The target is Rof, a transcriptional antiterminator from Gammaproteobacteria.

Target sequence: MVTCAQHDYIEIACLYQISVCLELEHGEFVKGIALDTAYDQQKRHCILINTDEGDQWIPIDSLCAMHAMSKNPHFSEIYFQ

Starting antibody Fv, with its heavy chain (HC) and light chain (LC) each numbered sequentially: VH: DVQLQESGPSLVKPSQTLSLTCSVTGDSVSRDVWSWIRKFPGNRLEYMGYVFYDGETDYNPSLKSRISITRDTSKNQYYLDLNSVTTEDTATYYCANQIFNYWGQGTLVTVSA VL: DIVLTQSPATLSVTPGNSVSLSCRASQSVLNVLHWYQQKSHESPRLLIKAASILESGIPSRFSGSGSGTDFTLSINSVETEDFGMYFCQQRLGWTTTFGGGTKLEIK

This is the structural model for those sequences.
Amino acid sequence: MVTCAQHDYIEIACLYQISVCLELEHGEFVKGIALDTAYDQQKRHCILINTDEGDQWIPIDSLCAMHAMSKNPHFSEIYFQ
Amino acid sequence: DVQLQESGPSLVKPSQTLSLTCSVTGDSVSRDVWSWIRKFPGNRLEYMGYVFYDGETDYNPSLKSRISITRDTSKNQYYLDLNSVTTEDTATYYCANQIFNYWGQGTLVTVSA
Amino acid sequence: DIVLTQSPATLSVTPGNSVSLSCRASQSVLNVLHWYQQKSHESPRLLIKAASILESGIPSRFSGSGSGTDFTLSINSVETEDFGMYFCQQRLGWTTTFGGGTKLEIK
Repeated sequence: MVTCAQHDYIEIACLYQISVCLELEHGEFVKGIALDTAYDQQKRHCILINTDEGDQWIPIDSLCAMHAMSKNPHFSEIYFQ
Repeated sequence: DVQLQESGPSLVKPSQTLSLTCSVTGDSVSRDVWSWIRKFPGNRLEYMGYVFYDGETDYNPSLKSRISITRDTSKNQYYLDLNSVTTEDTATYYCANQIFNYWGQGTLVTVSA
Repeated sequence: DIVLTQSPATLSVTPGNSVSLSCRASQSVLNVLHWYQQKSHESPRLLIKAASILESGIPSRFSGSGSGTDFTLSINSVETEDFGMYFCQQRLGWTTTFGGGTKLEIK
């Protein structure tokens, strides 16, 4: 479950369109540019990632970590619990 | 699986440039963040720098005036250049990926006259 | 730079006994603290990520705890293959730093 402070970093990544590598619960990685957040049809809070395969919505509660793939002044990596 | 292998000279003279190559297989050097780490005699580890997926770099401030990290996507390699070396730069040099779960085997570089 | 201080520098243990290794940060690193093992003539091996998350393939006798500035790596019932160097690393800042290491050796 992602805390309020951890949500702030997700919003920062989207605001500044930071390139990120998202680490998911099952060891899967999603790489791309963070664009936005929204709720899906199941009312889950999701992050929109622009990947090489196109745009994907990823449930925020499925994230284990967010690693910055571009240099930025806000974060290098964030672990979610 | 990703594999990394360091290569380069094992002996460098003081004031010269230490140049090393990391060869990457199992992933594209343009699709991750890659780093150089060194281990001194006495087992101290030091982060040297990253090259990011877009080609920008971040360097340890202690090395910033002497270090250059570059890459060649056509060869799937990235490189370390460390200028004006002294005997204090004697260390085992490692390449590693962004989250440090893949490391090369390391290469010992000795700086001596 | 965020300085990581590991103690003790050397820890002698009889196989089968349990040990704890300490890592203290000069300022809070939240939970962005990782543990590595390095045996002679090998590259470092990731053991624990984010203070307490066991890396895939690492034996369950290894565990990590702590947050902020004080962190512990525990090895329950040390086995002969566990002897070697142990390092902590913080990646909260852009300039990642490592602790000075703890040498785990046979008593």

All structures and effects described here are computed predictions, assessed at the binding interface rather than measured.

The first variant is HC Y53F, in CDR-H2, where the tyrosine hydrogen-bonds to target Ser19 and packs against Ser19 and Met69. It is expected to bind about as well as the starting design, which remains the reference. Phenylalanine keeps the packing without the hydrogen bond, so the hydroxyl probably contributes little.

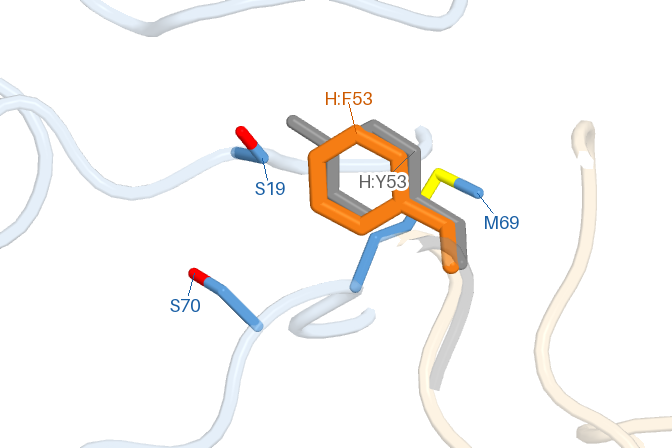
HC Y53F beside target Ser19, Met69 and Ser70, with the old side chain gray, the new one orange and target residues blue. Throughout, dashed lines are the polar contacts of just the one model drawn; the discussion ignores those that don't recur across predictions.

LC G93V replaces a CDR-L3 glycine that only grazes target Ser76. This variant is expected to be a much stronger binder and becomes the reference. Valine itself just brushes His74 and Ser76; the gains lie in CDR-L1, where LC Leu30 now packs on target Tyr9, LC Asn31 hydrogen-bonds to the Tyr79 backbone and LC Val32 packs on Tyr79. LC Leu92 and Trp94 give up some contact with target Ser76 and Phe75. A β-branched residue restricts the backbone far more than glycine, and may reseat the light chain more favorably.

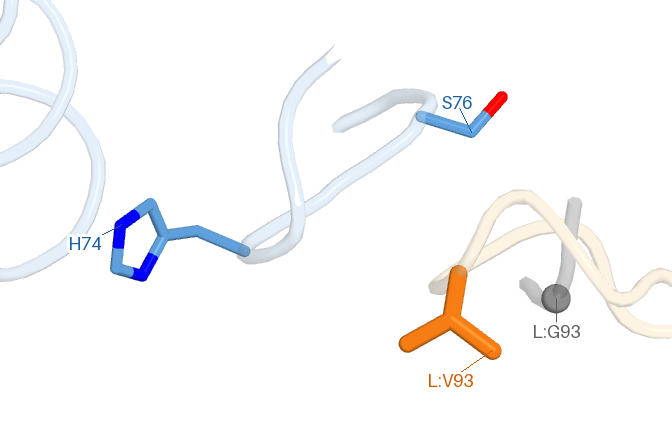
LC G93V with target His74 and Ser76.

Next, HC D32V is paired with LC L92M. The CDR-H1 aspartate lightly touches target Met69, and the CDR-L3 leucine shares a backbone hydrogen bond with Ser76. The result is expected to be a weaker binder. Valine packs on Met69, and methionine reaches target Tyr9 and Ile78 while keeping the backbone bond, but HC Arg31 loses its hydrogen bond to target Lys31. The added hydrophobic contact evidently falls short, though either replacement could be responsible.

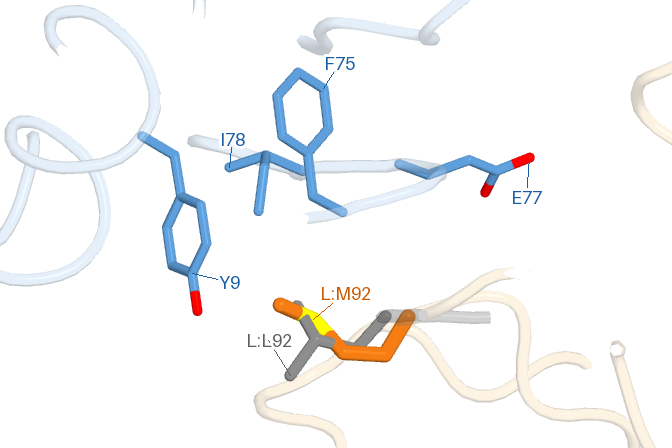
LC L92M with target Tyr9, Phe75, Glu77 and Ile78.

Another variant combines HC R31S, HC D58S and LC V32I. The arginine's backbone bonds to target Lys31, the aspartate lies against Lys71, and the valine packs on Glu77 and Tyr79. Weaker binding is expected. HC Ser31 keeps the backbone bond, but HC Ser58 hardly reaches Lys71, and LC Ile32 retains only Glu77. The LC Leu30 and Asn31 contacts with target Tyr9 and Tyr79 also disappear. A disturbed CDR-L1, or the loss of an acid beside a lysine, may outweigh new HC contacts with target Met69.

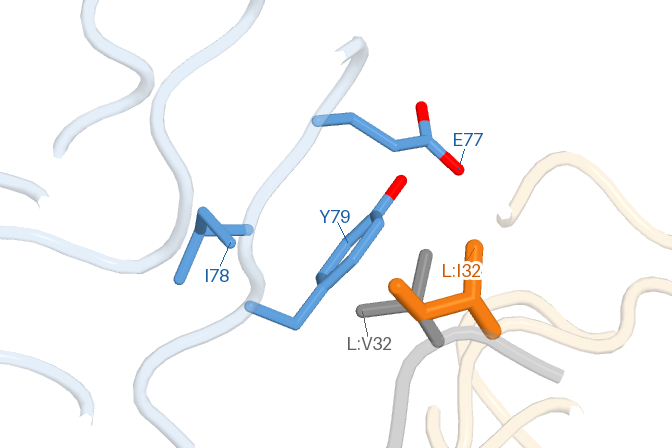
LC V32I with target Glu77, Ile78 and Tyr79.

HC I99V trims a CDR-H3 isoleucine that packs on target His67. Expected binding is essentially unchanged, and the reference stays. Valine still reaches His67, so the extra methyl group seems dispensable.

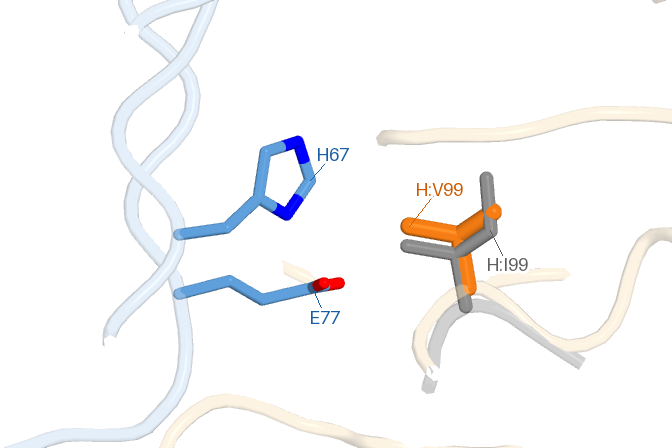
HC I99V with target His67 and Glu77.

LC T95L alters a CDR-L3 threonine with no consistent target contact. The variant is expected to be on a par with the reference and is not kept. Leucine finds no partner either, which fits a position lying outside the interface.

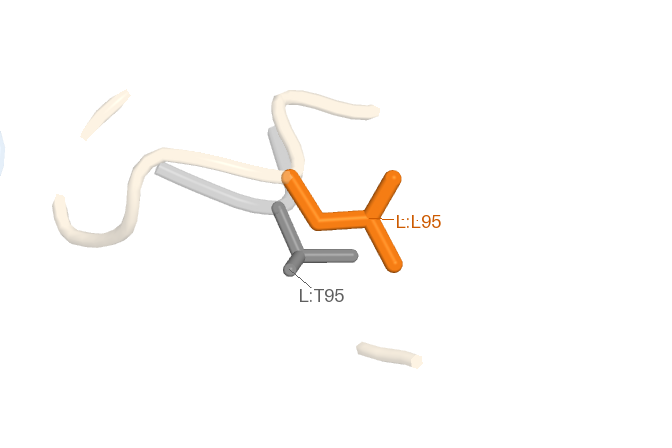
LC T95L, with no target residue near enough to be drawn.

HC F52D and LC R91M come together. The CDR-H2 phenylalanine packs on target Ser70 and Lys71, while the CDR-L3 arginine engages Glu77 through a salt bridge, packing and a backbone hydrogen bond. This pair is expected to make a much weaker binder. Aspartate merely skims target Met69, and methionine stays against Glu77 but cannot pair with its charge. HC Thr57 loses its backbone bond to target Lys71, and LC Trp94 shifts from Ala68 and Phe75 toward that lysine. Losing the ring and losing the salt bridge are both plausible causes.

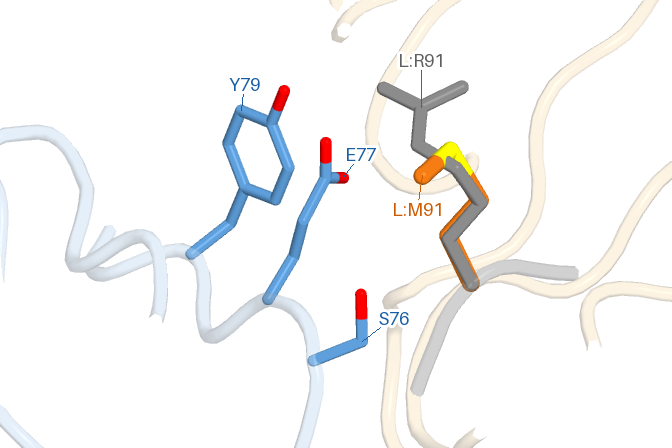
LC R91M with target Ser76, Glu77 and Tyr79.

The next replacements are HC R31S, HC Q98L and LC V93G. The arginine makes its backbone bond to target Lys31, the CDR-H3 glutamine bonds to the Ala68 backbone, and the valine brushes His74 and Ser76. The variant is expected to be a weaker binder. Serine preserves the backbone bond, leucine packs on target His67 instead, and HC Asp27 and Asp32 form salt bridges with target Lys31. With glycine back, however, LC Leu30 and Asn31 let go of target Tyr9 and Tyr79. That partly reverses what LC Val93 brought, making the glycine a likely contributor.

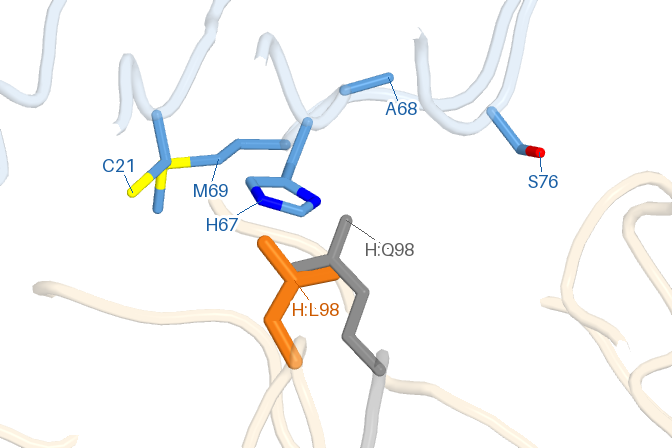
HC Q98L with target Cys21, His67, Ala68, Met69 and Ser76.

HC F52Y, HC E56G and LC L92V alter the ring on target Ser70 and Lys71, a glutamate just touching Lys71, and the leucine whose backbone bonds to Ser76. The expectation is a weaker binder. Tyrosine extends its packing to target Met69, but glycine makes no contact and valine loses the Ser76 bond. HC Thr57 and LC Leu30 also release target Lys71 and Tyr9. The same salt bridges to target Lys31 appear, again without a net benefit. A looser CDR-H2 or a distorted CDR-L3 backbone could be the cause.

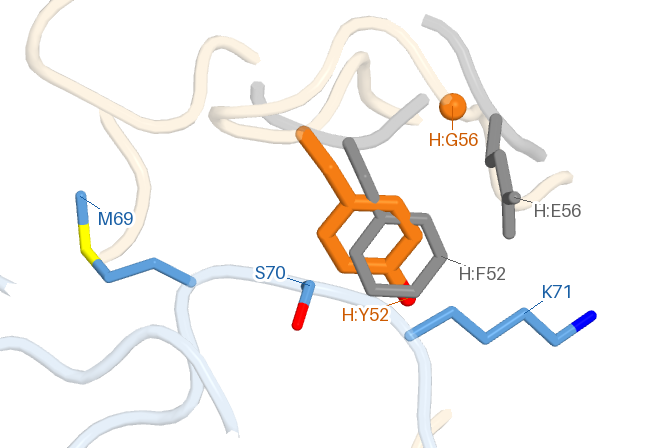
HC F52Y and E56G with target Met69, Ser70 and Lys71.

LC H34G removes a CDR-L1 histidine that hydrogen-bonds to target Glu77 and packs on Tyr79. On its own, this replacement is expected to weaken binding. Glycine reaches neither residue, and LC Asn31 loses its bond to the Tyr79 backbone, although LC Arg91 gains one to Tyr79. The imidazole probably suits this spot by offering both a polar partner for the carboxylate and a flat surface for the tyrosine.

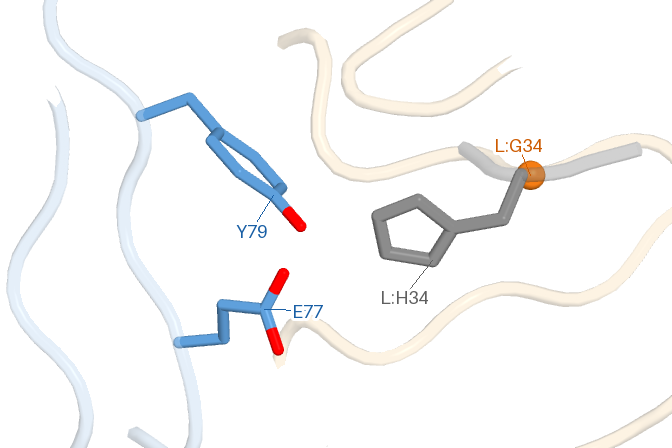
LC H34G with target Glu77 and Tyr79.

HC S30T, R31Q and I99V are then combined. The serine has no lasting contact, the arginine's backbone bonds to target Lys31, and the isoleucine packs on His67. Expected to be a stronger binder, this variant becomes the reference. Threonine remains out of contact, glutamine and valine keep the existing interactions, and HC Tyr53 trades its bond to target Ser19 for a backbone bond with Met69. Since HC I99V alone made no difference, the gain may come from CDR-H1, perhaps by removing a positive charge near target Lys31. Serine also removed that charge, though in variants whose other replacements may have hidden any benefit.

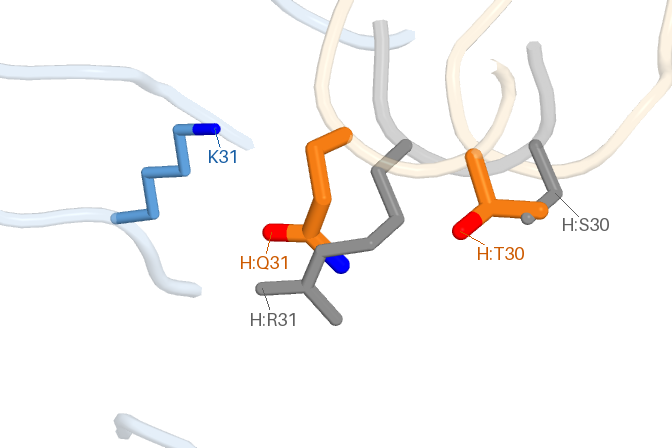
HC R31Q and S30T with target Lys31.

LC N31D accompanies LC L92V. In this reference, the asparagine lightly touches target Gln6, Tyr79 and Gln81, and the leucine holds its backbone bond to Ser76. A weaker binder is expected. Aspartate hydrogen-bonds to Gln81, as does the backbone of LC Ala50, but valine again loses the Ser76 bond. LC Arg91 loses its backbone bond to target Glu77, and LC Leu30 leaves Tyr9. Both variants with LC Val92 suggest that β-branching fits poorly here, although neither isolates it.

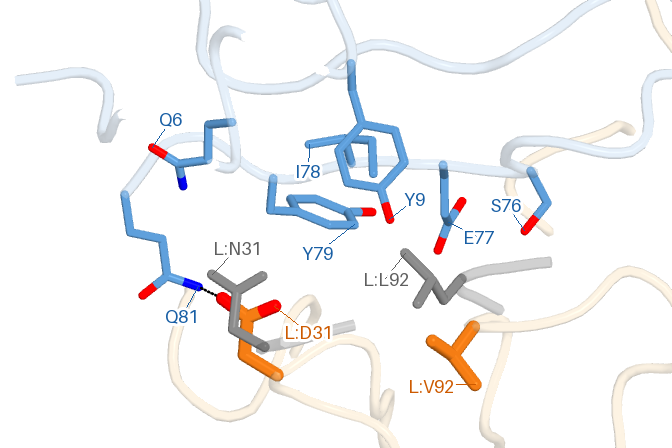
LC L92V and N31D with target Gln6, Tyr9, Ser76, Glu77, Tyr79 and Gln81.

LC I53N and W94F replace a CDR-L2 isoleucine with no regular contact and a CDR-L3 tryptophan that packs on target Ala68 and Ser76 and bonds to the Phe75 backbone. The variant is expected to be a stronger binder and takes over as the reference. Phenylalanine gives up the hydrogen bond but packs on all three residues, while asparagine grazes target Gln81. LC Lys49, in the framework, settles against target Tyr79, and the LC Arg91 backbone releases Ser76. The smaller ring may fit better, or asparagine may suit an exposed edge; the pairing leaves this open.

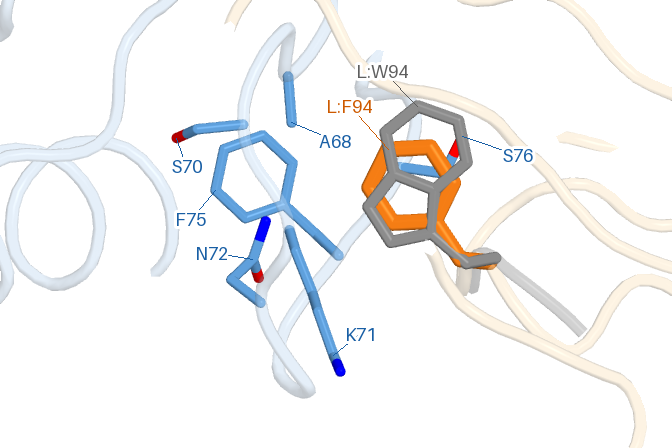
LC W94F with target Ala68, Ser70, Lys71, Asn72, Phe75 and Ser76.

HC D54Y and LC L30A change a CDR-H2 aspartate at the fringe of target Ser70 and the leucine resting on Tyr9. Together they are expected to give a weaker binder. Tyrosine only skims target Ser19 and Met69, and alanine is too short to reach Tyr9. HC Glu56 and Asp58 gain polar contacts with target Lys71, but HC Thr57 loses its bond there, HC Gln31 loses a side-chain bond to target Lys31, and LC Lys49 leaves Tyr79. The new ring probably buries too little to repay the lost leucine packing.

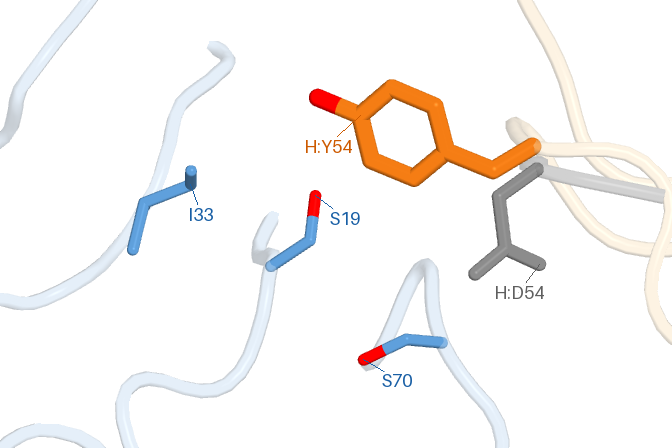
HC D54Y with target Ser19, Ile33 and Ser70.

LC F94R replaces the ring packed against target Ala68, Phe75 and Ser76. It is expected to be a much weaker binder. Arginine hydrogen-bonds to the Asn72 backbone and, through its own backbone, to Ser76, but it abandons the ring's packing and lies against positively charged target Lys71. The HC Gln31 and LC Lys49 contacts just described are lost too. Charge repulsion and an unfilled hydrophobic site are the likely reasons.

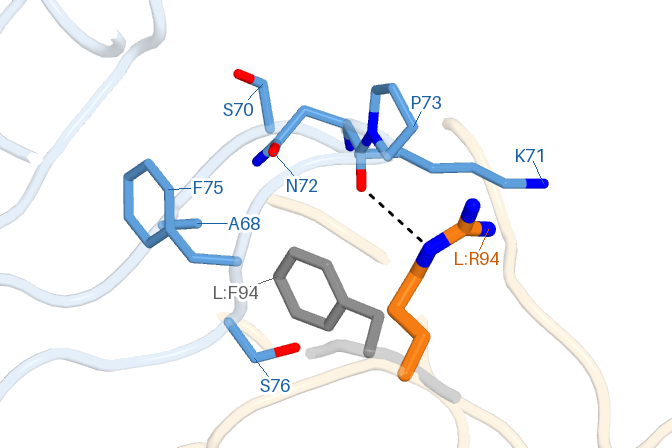
LC F94R with target Ala68, Lys71, Asn72, Phe75 and Ser76.

HC F52Y returns with HC T57G, changing the ring on target Ser70 and Lys71 and the threonine whose backbone bonds to Lys71. Binding is expected to be weaker. Tyrosine again adds target Met69, and HC Asp58 forms a salt bridge with Lys71, but the backbone bond is gone and LC Lys49 leaves target Tyr79. Glycine could still make that bond chemically, so its loss suggests a shifted or more flexible loop. Both HC Tyr52 variants contain a new glycine, leaving the tyrosine's own effect uncertain.

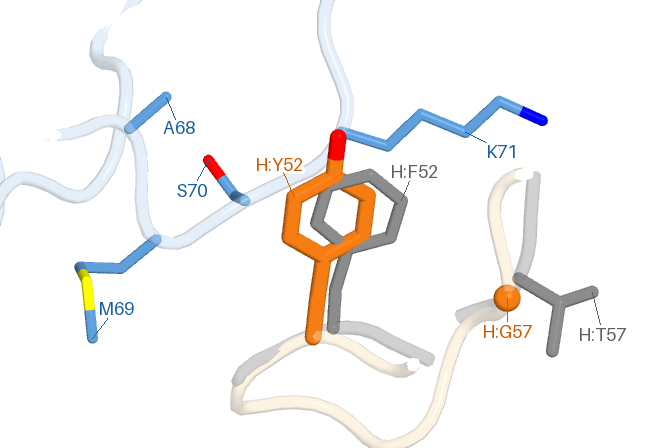
HC F52Y and T57G with target Ala68, Met69, Ser70 and Lys71.

HC Q98L is joined by LC V93I and F94W. The glutamine bonds to the target Ala68 backbone, the valine brushes His74, Phe75 and Ser76, and the phenylalanine packs on Ala68, Phe75 and Ser76. The variant is expected to be a comparable binder, so the reference stands. Leucine loses the hydrogen bond, isoleucine behaves like valine, and tryptophan packs on Phe75 and Ser76 while bonding to the Asn72 and Phe75 backbones. LC Lys49 gains a salt bridge with target Glu23, and LC Leu92 reaches Tyr9. These replacements may each be tolerated, or their effects may cancel.

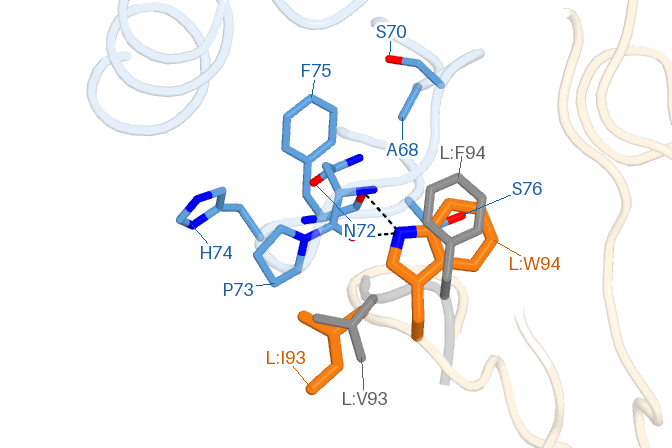
LC F94W and V93I with target Ala68, Asn72, His74, Phe75 and Ser76.

HC D32N, F52S and Y53F alter the aspartate grazing target Met69, the ring on Ser70 and Lys71, and the tyrosine that packs on Met69 and bonds to its backbone. A much weaker binder is expected. Asparagine makes no contact, serine bonds to the Met69 backbone without replacing the ring's packing, and HC Phe53 keeps only its packing. HC Gln31 and Thr57 lose hydrogen bonds to target Lys31 and Lys71. As HC Y53F alone was neutral earlier, and HC F52D also accompanied a large drop, the missing ring is the leading suspect.

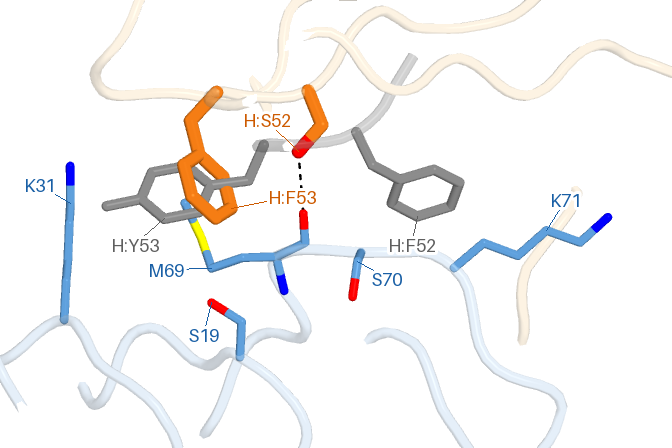
HC Y53F and F52S with target Ser19, Lys31, Met69, Ser70 and Lys71.

The best design overall carries HC S30T, R31Q and I99V with LC I53N, G93V and W94F. Its interface is confidently predicted, and it is expected to be a much stronger binder than the starting design.

Final sequence: VH: DVQLQESGPSLVKPSQTLSLTCSVTGDSVTQDVWSWIRKFPGNRLEYMGYVFYDGETDYNPSLKSRISITRDTSKNQYYLDLNSVTTEDTATYYCANQVFNYWGQGTLVTVSA VL: DIVLTQSPATLSVTPGNSVSLSCRASQSVLNVLHWYQQKSHESPRLLIKAASNLESGIPSRFSGSGSGTDFTLSINSVETEDFGMYFCQQRLVFTTTFGGGTKLEIK

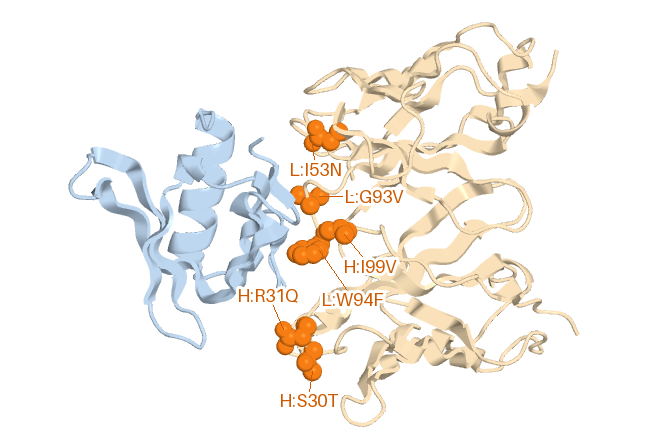
The final complex, with the target pale blue, the binder pale orange and side chains that differ from the start as orange spheres.

On this target, the predictions favor a binder that follows the stretch from Ala68 to Tyr79 and also reaches Tyr9. They favor aromatic rings at HC position 52, against target Ser70 and Lys71, at HC position 53, against Met69, and at LC position 94, against Phe75 and Ser76. Target Glu77 and Tyr79 are well served by LC His34, with LC Arg91 supplying a complementary charge and LC Val32 a compact hydrophobic surface.

Loop shape appears to matter as much as direct contact. A β-branched residue at LC position 93 is favored over glycine, apparently because it helps LC Leu30 and Asn31 meet target Tyr9 and Tyr79. LC Leu92 and HC Thr57 are worth keeping for their backbone bonds to target Ser76 and Lys71. Beside target Lys31, neutral HC Gln31 is part of the favored combination, while HC position 99 and LC position 95 tolerate the aliphatic replacements tried.

The predictions argue most directly against a positive charge at LC position 94, near target Lys71, and against removing the LC His34 side chain. Less directly, they disfavor small polar residues at HC position 52, valine at LC position 92 and new glycines in CDR-H2. Extra peripheral contacts generally do not make up for disturbing this central packing and its backbone hydrogen bonds.